Designing a minibinder for the Aspergillus ketoreductase Nor1

The surface that this binder covered on norsolorinic acid ketoreductase (Nor1), from Aspergillus, was made largely of loops. It combined a group of aromatic and aliphatic side chains with an acidic loop and a stretch near the enzyme's C terminus. The starting binder had 64 residues and three helices, and it met the target through helix 2, helix 3, the loop between them and its tail.

Target sequence: MTSTVYLITGASRGIGYGLARILVSRPNCTVIAAVRDPSAAAAHTLLALPAGDGSRLILVKIDAQSDTDAHEAVRHLQEAENIHHLDVVVANAGYYDDDYRLEDVPLSKVQRHLDVNTVGILRLFQAVFKPLDKSSQQQQQQPKFVTISSFMGSIAGLDEEYFPGGGYGASKAAANWITRKIHVENPGFVSFMIHPGFVKTAMGNAAARSIGLDSAFSEVDECADGIVKLIDGATRESVGGRFVTVKGQEMAF

Starting binder: MTDEEKRRRAEEVREEIRANGELPALRIAAMFMGVQFDADGQPINADAEELYIEAYELFLEHKR

This is the structural model for those sequences.
Amino acid sequence: MTSTVYLITGASRGIGYGLARILVSRPNCTVIAAVRDPSAAAAHTLLALPAGDGSRLILVKIDAQSDTDAHEAVRHLQEAENIHHLDVVVANAGYYDDDYRLEDVPLSKVQRHLDVNTVGILRLFQAVFKPLDKSSQQQQQQPKFVTISSFMGSIAGLDEEYFPGGGYGASKAAANWITRKIHVENPGFVSFMIHPGFVKTAMGNAAARSIGLDSAFSEVDECADGIVKLIDGATRESVGGRFVTVKGQEMAF
Amino acid sequence: MTDEEKRRRAEEVREEIRANGELPALRIAAMFMGVQFDADGQPINADAEELYIEAYELFLEHKR
Repeated sequence: MTSTVYLITGASRGIGYGLARILVSRPNCTVIAAVRDPSAAAAHTLLALPAGDGSRLILVKIDAQSDTDAHEAVRHLQEAENIHHLDVVVANAGYYDDDYRLEDVPLSKVQRHLDVNTVGILRLFQAVFKPLDKSSQQQQQQPKFVTISSFMGSIAGLDEEYFPGGGYGASKAAANWITRKIHVENPGFVSFMIHPGFVKTAMGNAAARSIGLDSAFSEVDECADGIVKLIDGATRESVGGRFVTVKGQEMAF
Repeated sequence: MTDEEKRRRAEEVREEIRANGELPALRIAAMFMGVQFDADGQPINADAEELYIEAYELFLEHKR
């Protein structure tokens, strides 16, 4: 029985770590955990995750701002690990540091959000296209390219003035556009965007406290479990080209 | 919960929201959950009512 091959960016913490943990615990899964710094302690914690029967975790370096890291990671997988296809890619690496109104936001912050959250997705996709295409040719399942997005990127939802961070929002709207375009251009793939919800990360809990709550609502592992279930059931008909919650509920762009 | 119990709870939540007026913090929490609003403050996405009721329940559990 052949291994299902997952690649997850931003895997050293948060949702990406939770995804890696869940997936590697399954039988016959190869989990490629992409992190910005493979030498960091958090990256070494990934290598210690319990693996299911016939499963393994491979650590690779991918910085979302690097023009070369994703291509070098794919080359390494082919040459050193004899891995020539990818079945699921989760573009989870992201950057959020924008609590400004648009008249005040430093443009360098806007540029960094666009570089990581938008261009970084396309850098990744360009590197993983051929391994994904090889998976589609094997005719076992349609490969999946999935982005972790945000409600803050919705254009339809922009009638609200409560949230600063329009640079972040713009970067996620562009990410949604790119992910939908990938889906349209590639009828052999299933590509879609996930809003992760109100998750108990440092950022989510800080937002919760600012509005009088003791914490955000979802545990990281609960969010990651929802994402895995959604990916497992994903088809072009069910979620392809769409913006959804972790429960598959459709959101407007 | 049974379908009848879900329907009854949803009606209770709607009445509680009406009685308490508009709650900005609840609305913000609902947006984090994925509820989307139009210019008049009405939910617009297909599953918005289900999400809003869920957000209300969780808001009460996490209120300081």

All structures and changes in binding described here were predicted by computer, and none was measured in an experiment. Each candidate was made from the best design so far and compared with it.

1. The first candidate combined Q36Y, D38H and N45H in the binder's central loop. Gln36 had hydrogen-bonded to target Ser154 and the Ala252 backbone while resting against Met251; Asp38 and Asn45 had only grazed target Asp159 and Glu250, respectively. The candidate ranked lower than the start. Tyr36 bonded to the backbone of target Phe151 instead, His45 bonded to that of Glu250, and binder Ala39 lost its backbone bond to target Asp159. The new bonds may not have made up for those lost, although no single substitution could be blamed.

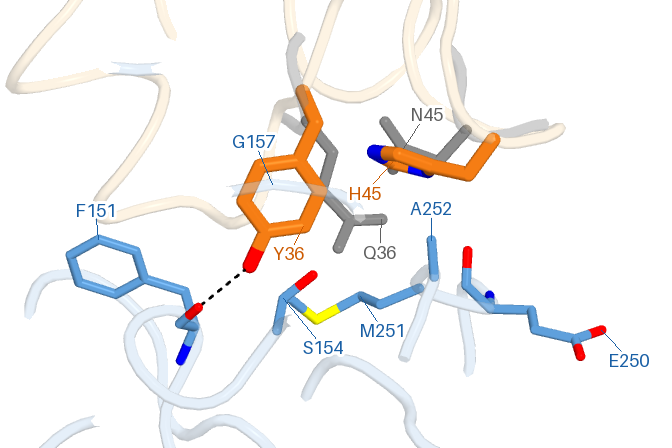
Q36Y and N45H, with old side chains in gray, new ones in orange, and target residues including Phe151, Ser154, Glu250 and Ala252 in blue. Each close-up shows one of several predicted models, with close polar atoms joined by dashes; the text goes by what most predictions agree on, which may be fewer bonds.

2. D38H was then tried alone, at the fringe of the interface beside target Asp159. It was predicted to be harmless but no help, and was not kept. Histidine made the same glancing contact as aspartate, which suggested that the previous loss came from Q36Y, N45H or the combination.

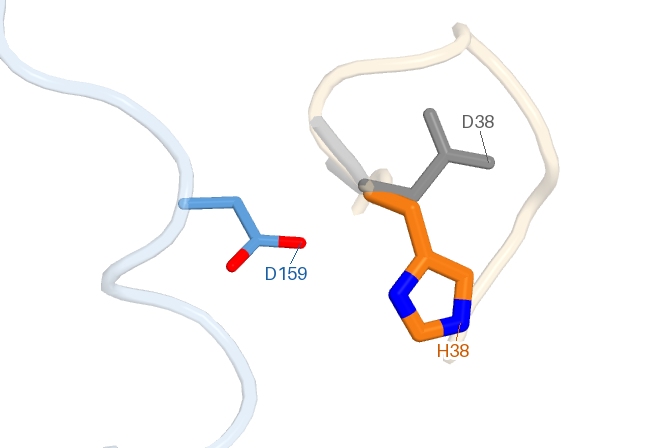
D38H beside target Asp159.

3. L58W, H62Y and R64D changed the binder's C-terminal end. Leu58 had leaned on target Phe217, His62 had touched target Leu213 and Phe217 and hydrogen-bonded to Asp214 and Ser215, and Arg64 had lain along target Arg209 and Gly212 to Asp214. Predicted binding was weaker. Trp58 and Tyr62 still met target Phe217, but Tyr62 traded the histidine's bonds for one to target Lys200, and Asp64 made no lasting contact. The tail probably lost its hold on this loop, perhaps partly because target Asp214 repelled the new carboxylate.

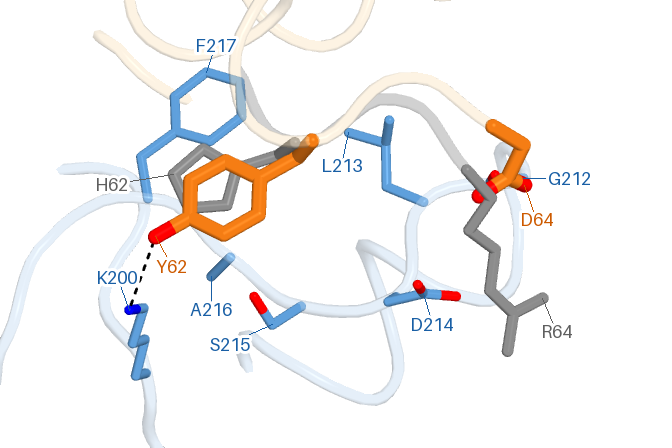
H62Y and R64D with target Lys200 and the loop from Gly212 to Phe217.

4. G34I and Q36N came together with R64D. Binder Gly34 had sat just within reach of target His195 and Met251, Gln36 had bonded to target Ser154 and Ala252, and Arg64 to the backbone of target Gly212. This candidate scored far below the start, and no reliable binding arrangement emerged. Isoleucine may have crowded a tight spot, or the shorter asparagine may have missed its partners, but there were no contacts to check.

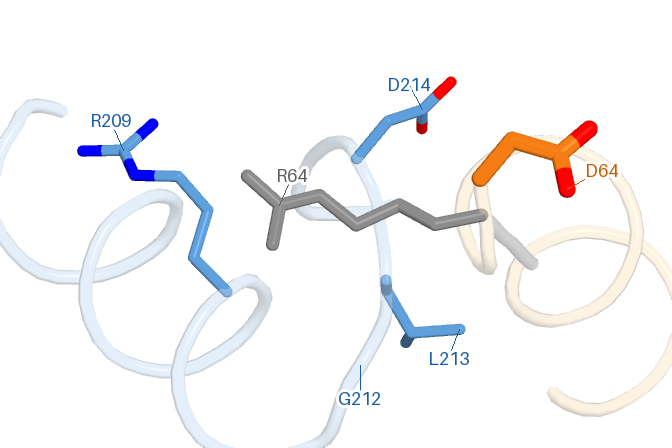
R64D with target Arg209, Gly212, Leu213 and Asp214.

5. E54I replaced a glutamate in binder helix 3 that had formed a salt bridge with target Lys247. Predicted binding was much weaker, and the binder could not be placed with confidence. Isoleucine cannot pair with a positive charge, so the missing salt bridge was a likely cause.

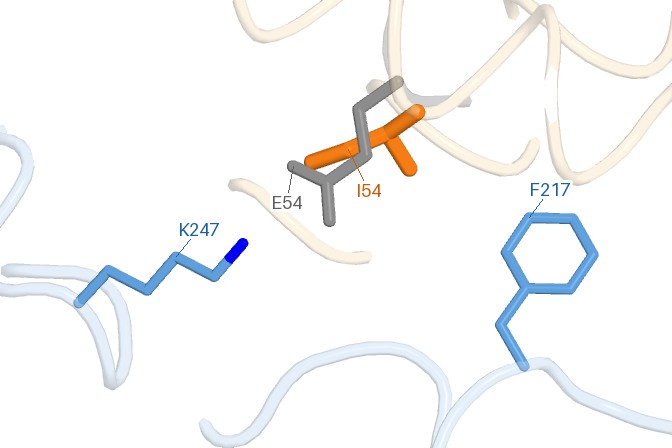
E54I with target Phe217 and Lys247.

6. The next candidate carried R27M, L51F and H62D. Binder Arg27 had formed a salt bridge with target Glu160, Leu51 had touched target Gln249, and His62 had held the target loop around Asp214. It ranked far lower, with no dependable placement on the target. Removing a positive charge near one acidic residue and adding a negative charge near another were plausible causes, though neither was tested alone.

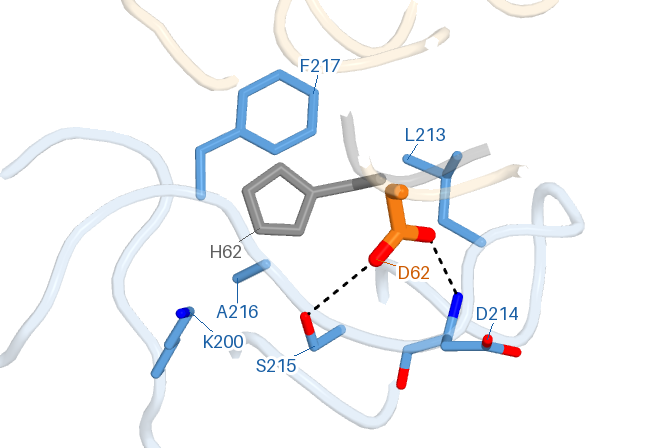
H62D with target Lys200 and the loop from Leu213 to Phe217.

7. D40N and Q42E in the binder's central loop were combined with Y52F in helix 3. None of the old residues had been in steady contact with the target. The set was predicted to be helpful, and this became the best design so far. The new residues also stayed off the target, and some contacts elsewhere disappeared, including that of binder Leu51 with target Gln249. The contacts did not explain the gain; an effect on the binder's own fold was possible.

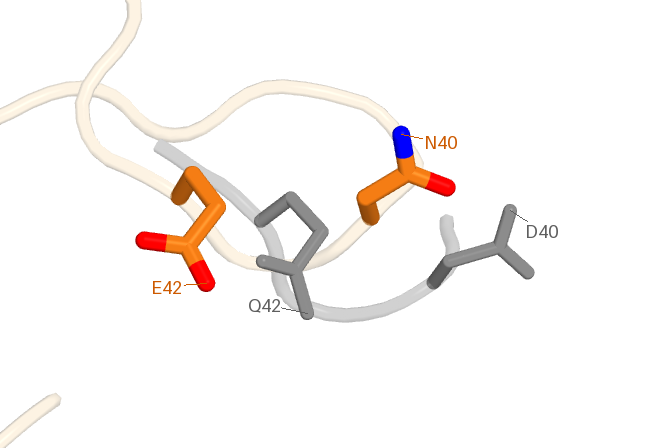
D40N and Q42E, with no target residue near enough to be drawn.

8. A46P altered a binder loop residue that had no regular partner on the target. It scored below candidate 7. Pro46 brushed target Glu250, while binder Ala39 and Ile44 gained contacts with target Asp159 and Ala156, respectively. Proline restricts the backbone and removes an amide hydrogen, so strain in the loop may have outweighed the added contact.

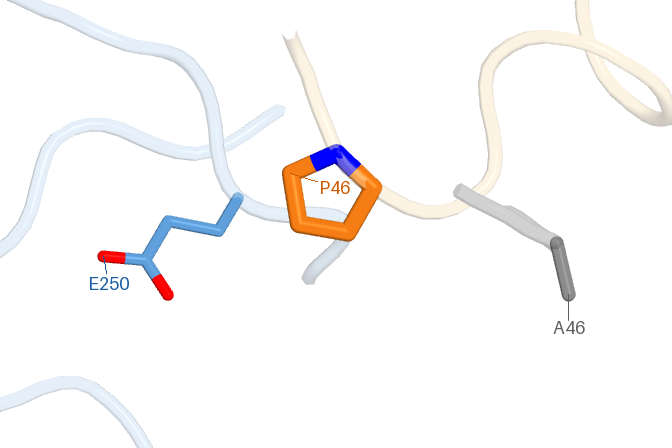
A46P beside target Glu250.

9. F32P changed a residue in binder helix 2. Phe32 had nestled among target Phe151, Phe163, Phe198 and Ala207, with its backbone hydrogen-bonded to target His195 and Phe198. The substitution was predicted to be very harmful. Pro32 kept the backbone bonds and still touched the phenylalanines, but no longer reached Ala207. It probably filled the pocket poorly and may also have distorted the helix.

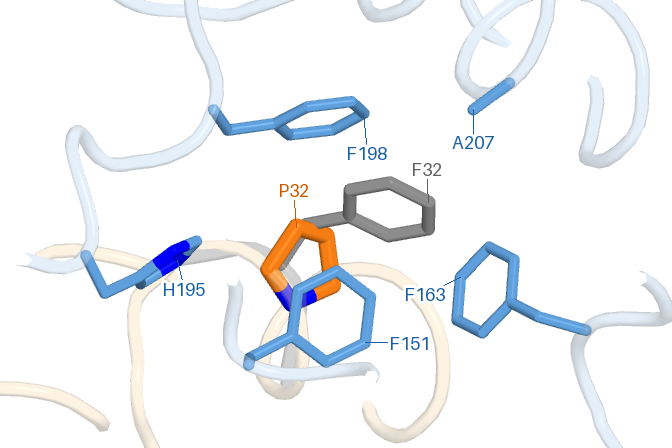
F32P among target Phe151, Phe163, His195, Phe198 and Ala207.

10. F37I, F59I and H62Q were tried together. Binder Phe37 had touched target Glu160 and bonded to it through the backbone, Phe59 had rested on target Leu213, and His62 on target Leu213 and Phe217. The candidate ranked lower. Ile37 left the target, while Ile59 reached Phe217 as well as Leu213. Gln62 still bonded to target Asp214 and Ser215 but lacked the ring's packing, and binder Arg64 lost contacts along the same loop. Losing the ring at position 37 or 62 may have been responsible.

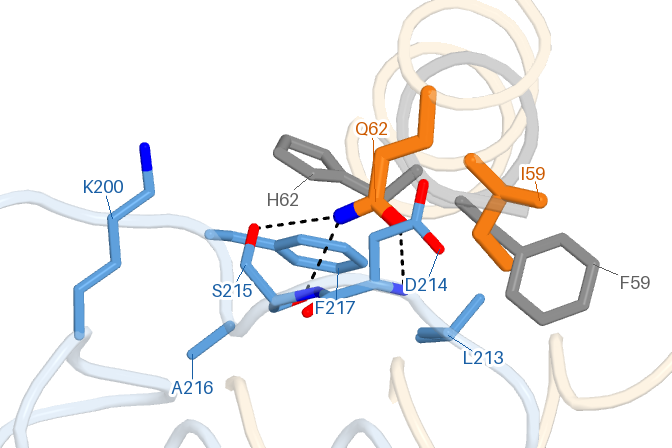
H62Q and F59I with target Lys200 and residues Leu213 to Phe217.

11. F32L, G34K and F37W spanned the end of binder helix 2 and the following loop. Phe32 had occupied the aromatic pocket, Gly34 had skirted target His195, Thr245 and Met251, and Phe37 had met target Glu160. Predicted binding was far weaker, and the complex was too uncertain to interpret. As in candidate 4, a large side chain had replaced Gly34, which hinted at limited room there without isolating the cause.

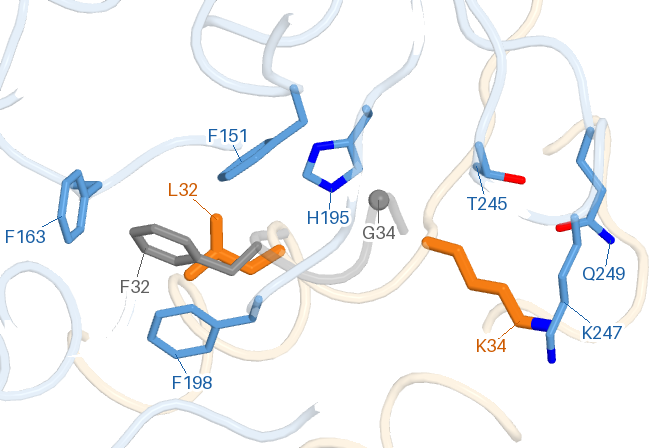
F32L and G34K with target residues including Phe151, His195, Phe198, Thr245 and Lys247.

12. E54I was tried again, now on candidate 7, where binder Glu54 still paired with target Lys247. It scored below that design. This time the complex could be interpreted: Ile54 scarcely reached the lysine, while binder Leu51 regained target Gln249. Losses in both backgrounds supported the inference that the salt bridge mattered.

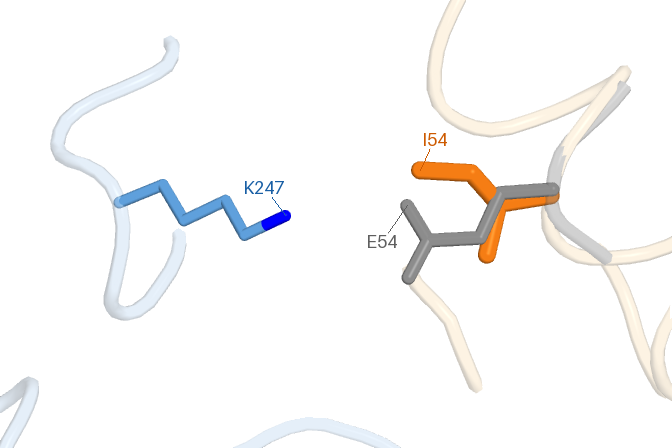
E54I beside target Lys247.

13. V13I slightly enlarged a residue in binder helix 1 that had made no lasting target contact. The candidate ranked higher and was carried forward as the best design so far. Ile13 stayed off the target too. Binder Leu51 regained target Gln249, but that had also happened in candidates 10 and 12, so it was a weak explanation. The extra carbon may have improved packing within the binder.

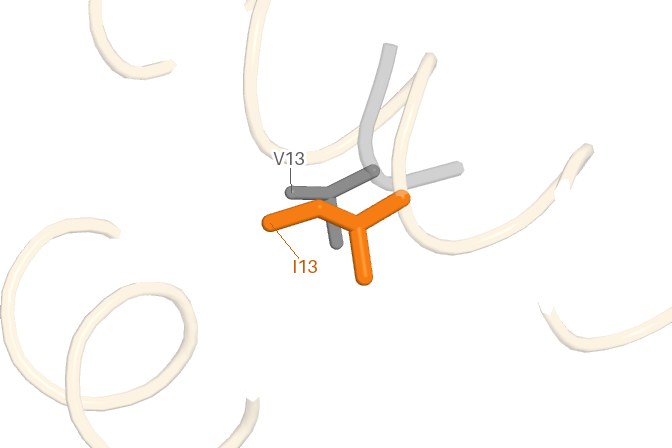
V13I, with no target residue close enough to be shown.

14. F32V put a small, branched side chain where binder Phe32 had met the target's phenylalanines and Ala207. It ranked far below candidate 13. Val32 still touched the aromatic rings but lost Ala207 and the backbone bond with target Phe198, and binder His62 slipped off target Leu213. As with proline, being nonpolar was apparently not enough without the size to fill the pocket.

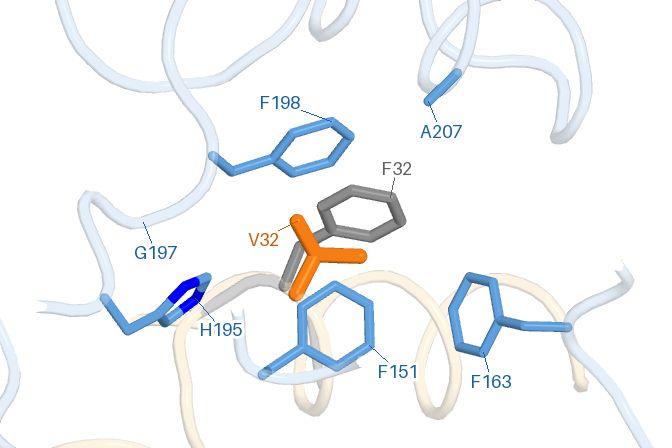
F32V among target Phe151, Phe163, His195, Gly197, Phe198 and Ala207.

15. F32H exchanged the same pocket-filling phenylalanine for a smaller, more polar ring. This was predicted to be harmful, though less severely than valine. His32 kept the aromatic contacts and backbone bonds but also missed target Ala207. A flat ring probably preserved part of the fit, while phenylalanine's size and nonpolar surface suited the pocket better.

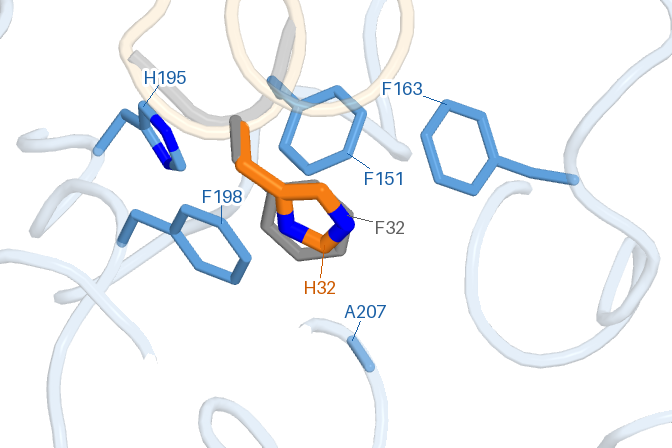
F32H among target Phe151, Phe163, His195, Phe198 and Ala207.

16. I17M changed another residue of binder helix 1 with no steady target contact. Predicted binding was stronger, making this the best design so far. Met17 did not itself engage the target, but binder Pro24 and Ile28 now touched target Glu161, and binder Ala29 reached target Phe198. The flexible, unbranched methionine may have let helix 2 settle more closely against the site.

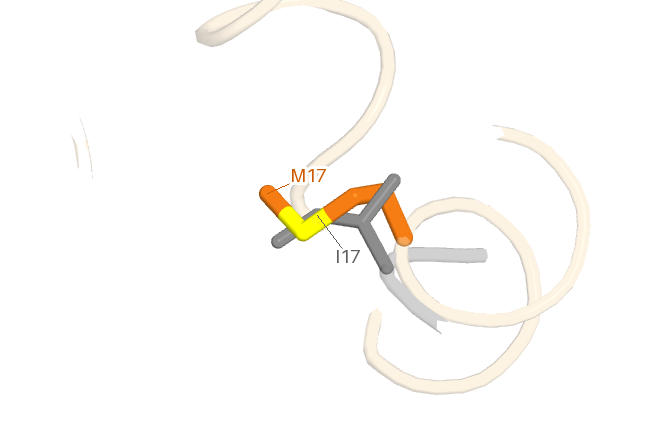
I17M, with no target residue within drawing range.

17. P24E, M31A and Q36P were combined. Binder Pro24 had touched target Glu161, Met31 had lain against target Phe151, Glu160 and Glu161, and Gln36 had bonded to target Ser154 and Ala252. The candidate scored far below the best design so far. Glu24 met target Tyr162 instead, Ala31 touched target Phe151 and Phe163, and Pro36 lost contact; binder Phe32 also parted from target Phe163. Lost hydrogen bonds, reduced bulk and a negative charge near the acidic loop could each have contributed.

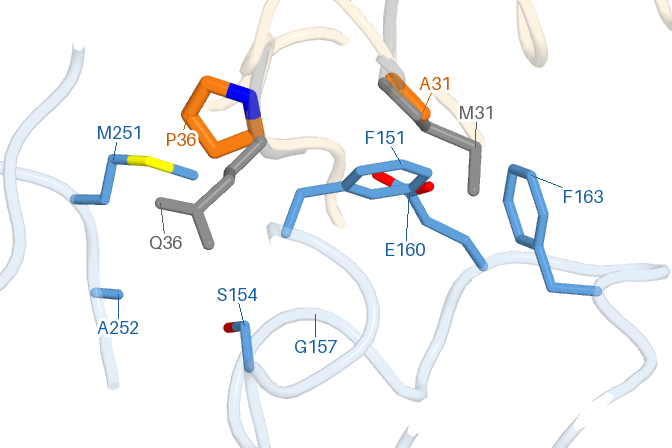
M31A and Q36P with target residues including Phe151, Ser154, Glu160, Phe163 and Ala252.

The best design overall was candidate 16, which carried V13I, I17M, D40N, Q42E and Y52F. It ranked far higher than the start, and its interface was predicted with confidence.

Final binder: MTDEEKRRRAEEIREEMRANGELPALRIAAMFMGVQFDANGEPINADAEELFIEAYELFLEHKR

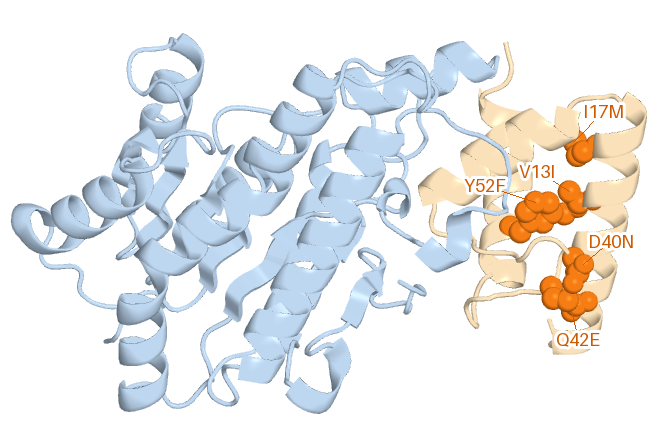
The final complex, with the target in pale blue, the binder in pale orange and the side chains that differ from the start as orange spheres.

Against this target, the predictions favored a large, nonpolar aromatic ring at binder position 32, set among target Phe151, Phe163 and Phe198 and reaching Ala207. Nonpolar binder residues Ile28, Ala29, Met31, Met33, Leu58 and Phe59 extended that patch over target Ile211, Leu213 and Phe217. The predictions also favored an acidic side chain at position 54, opposite target Lys247.

Other preferences were less certain, because those positions changed only in combination. They included binder Arg27 facing the acidic loop, where it finally paired with target Glu161; Gln36 bonding to target Ser154 and Ala252; His62 and Arg64 along the target loop around Asp214; and a compact Gly34.

The changes to avoid were smaller side chains at binder position 32, loss of the charge at 54, proline at 46 and, more tentatively, acidic residues at 62 or 64. Every predicted gain came from keeping the contacting residues and making conservative substitutions outside the interface.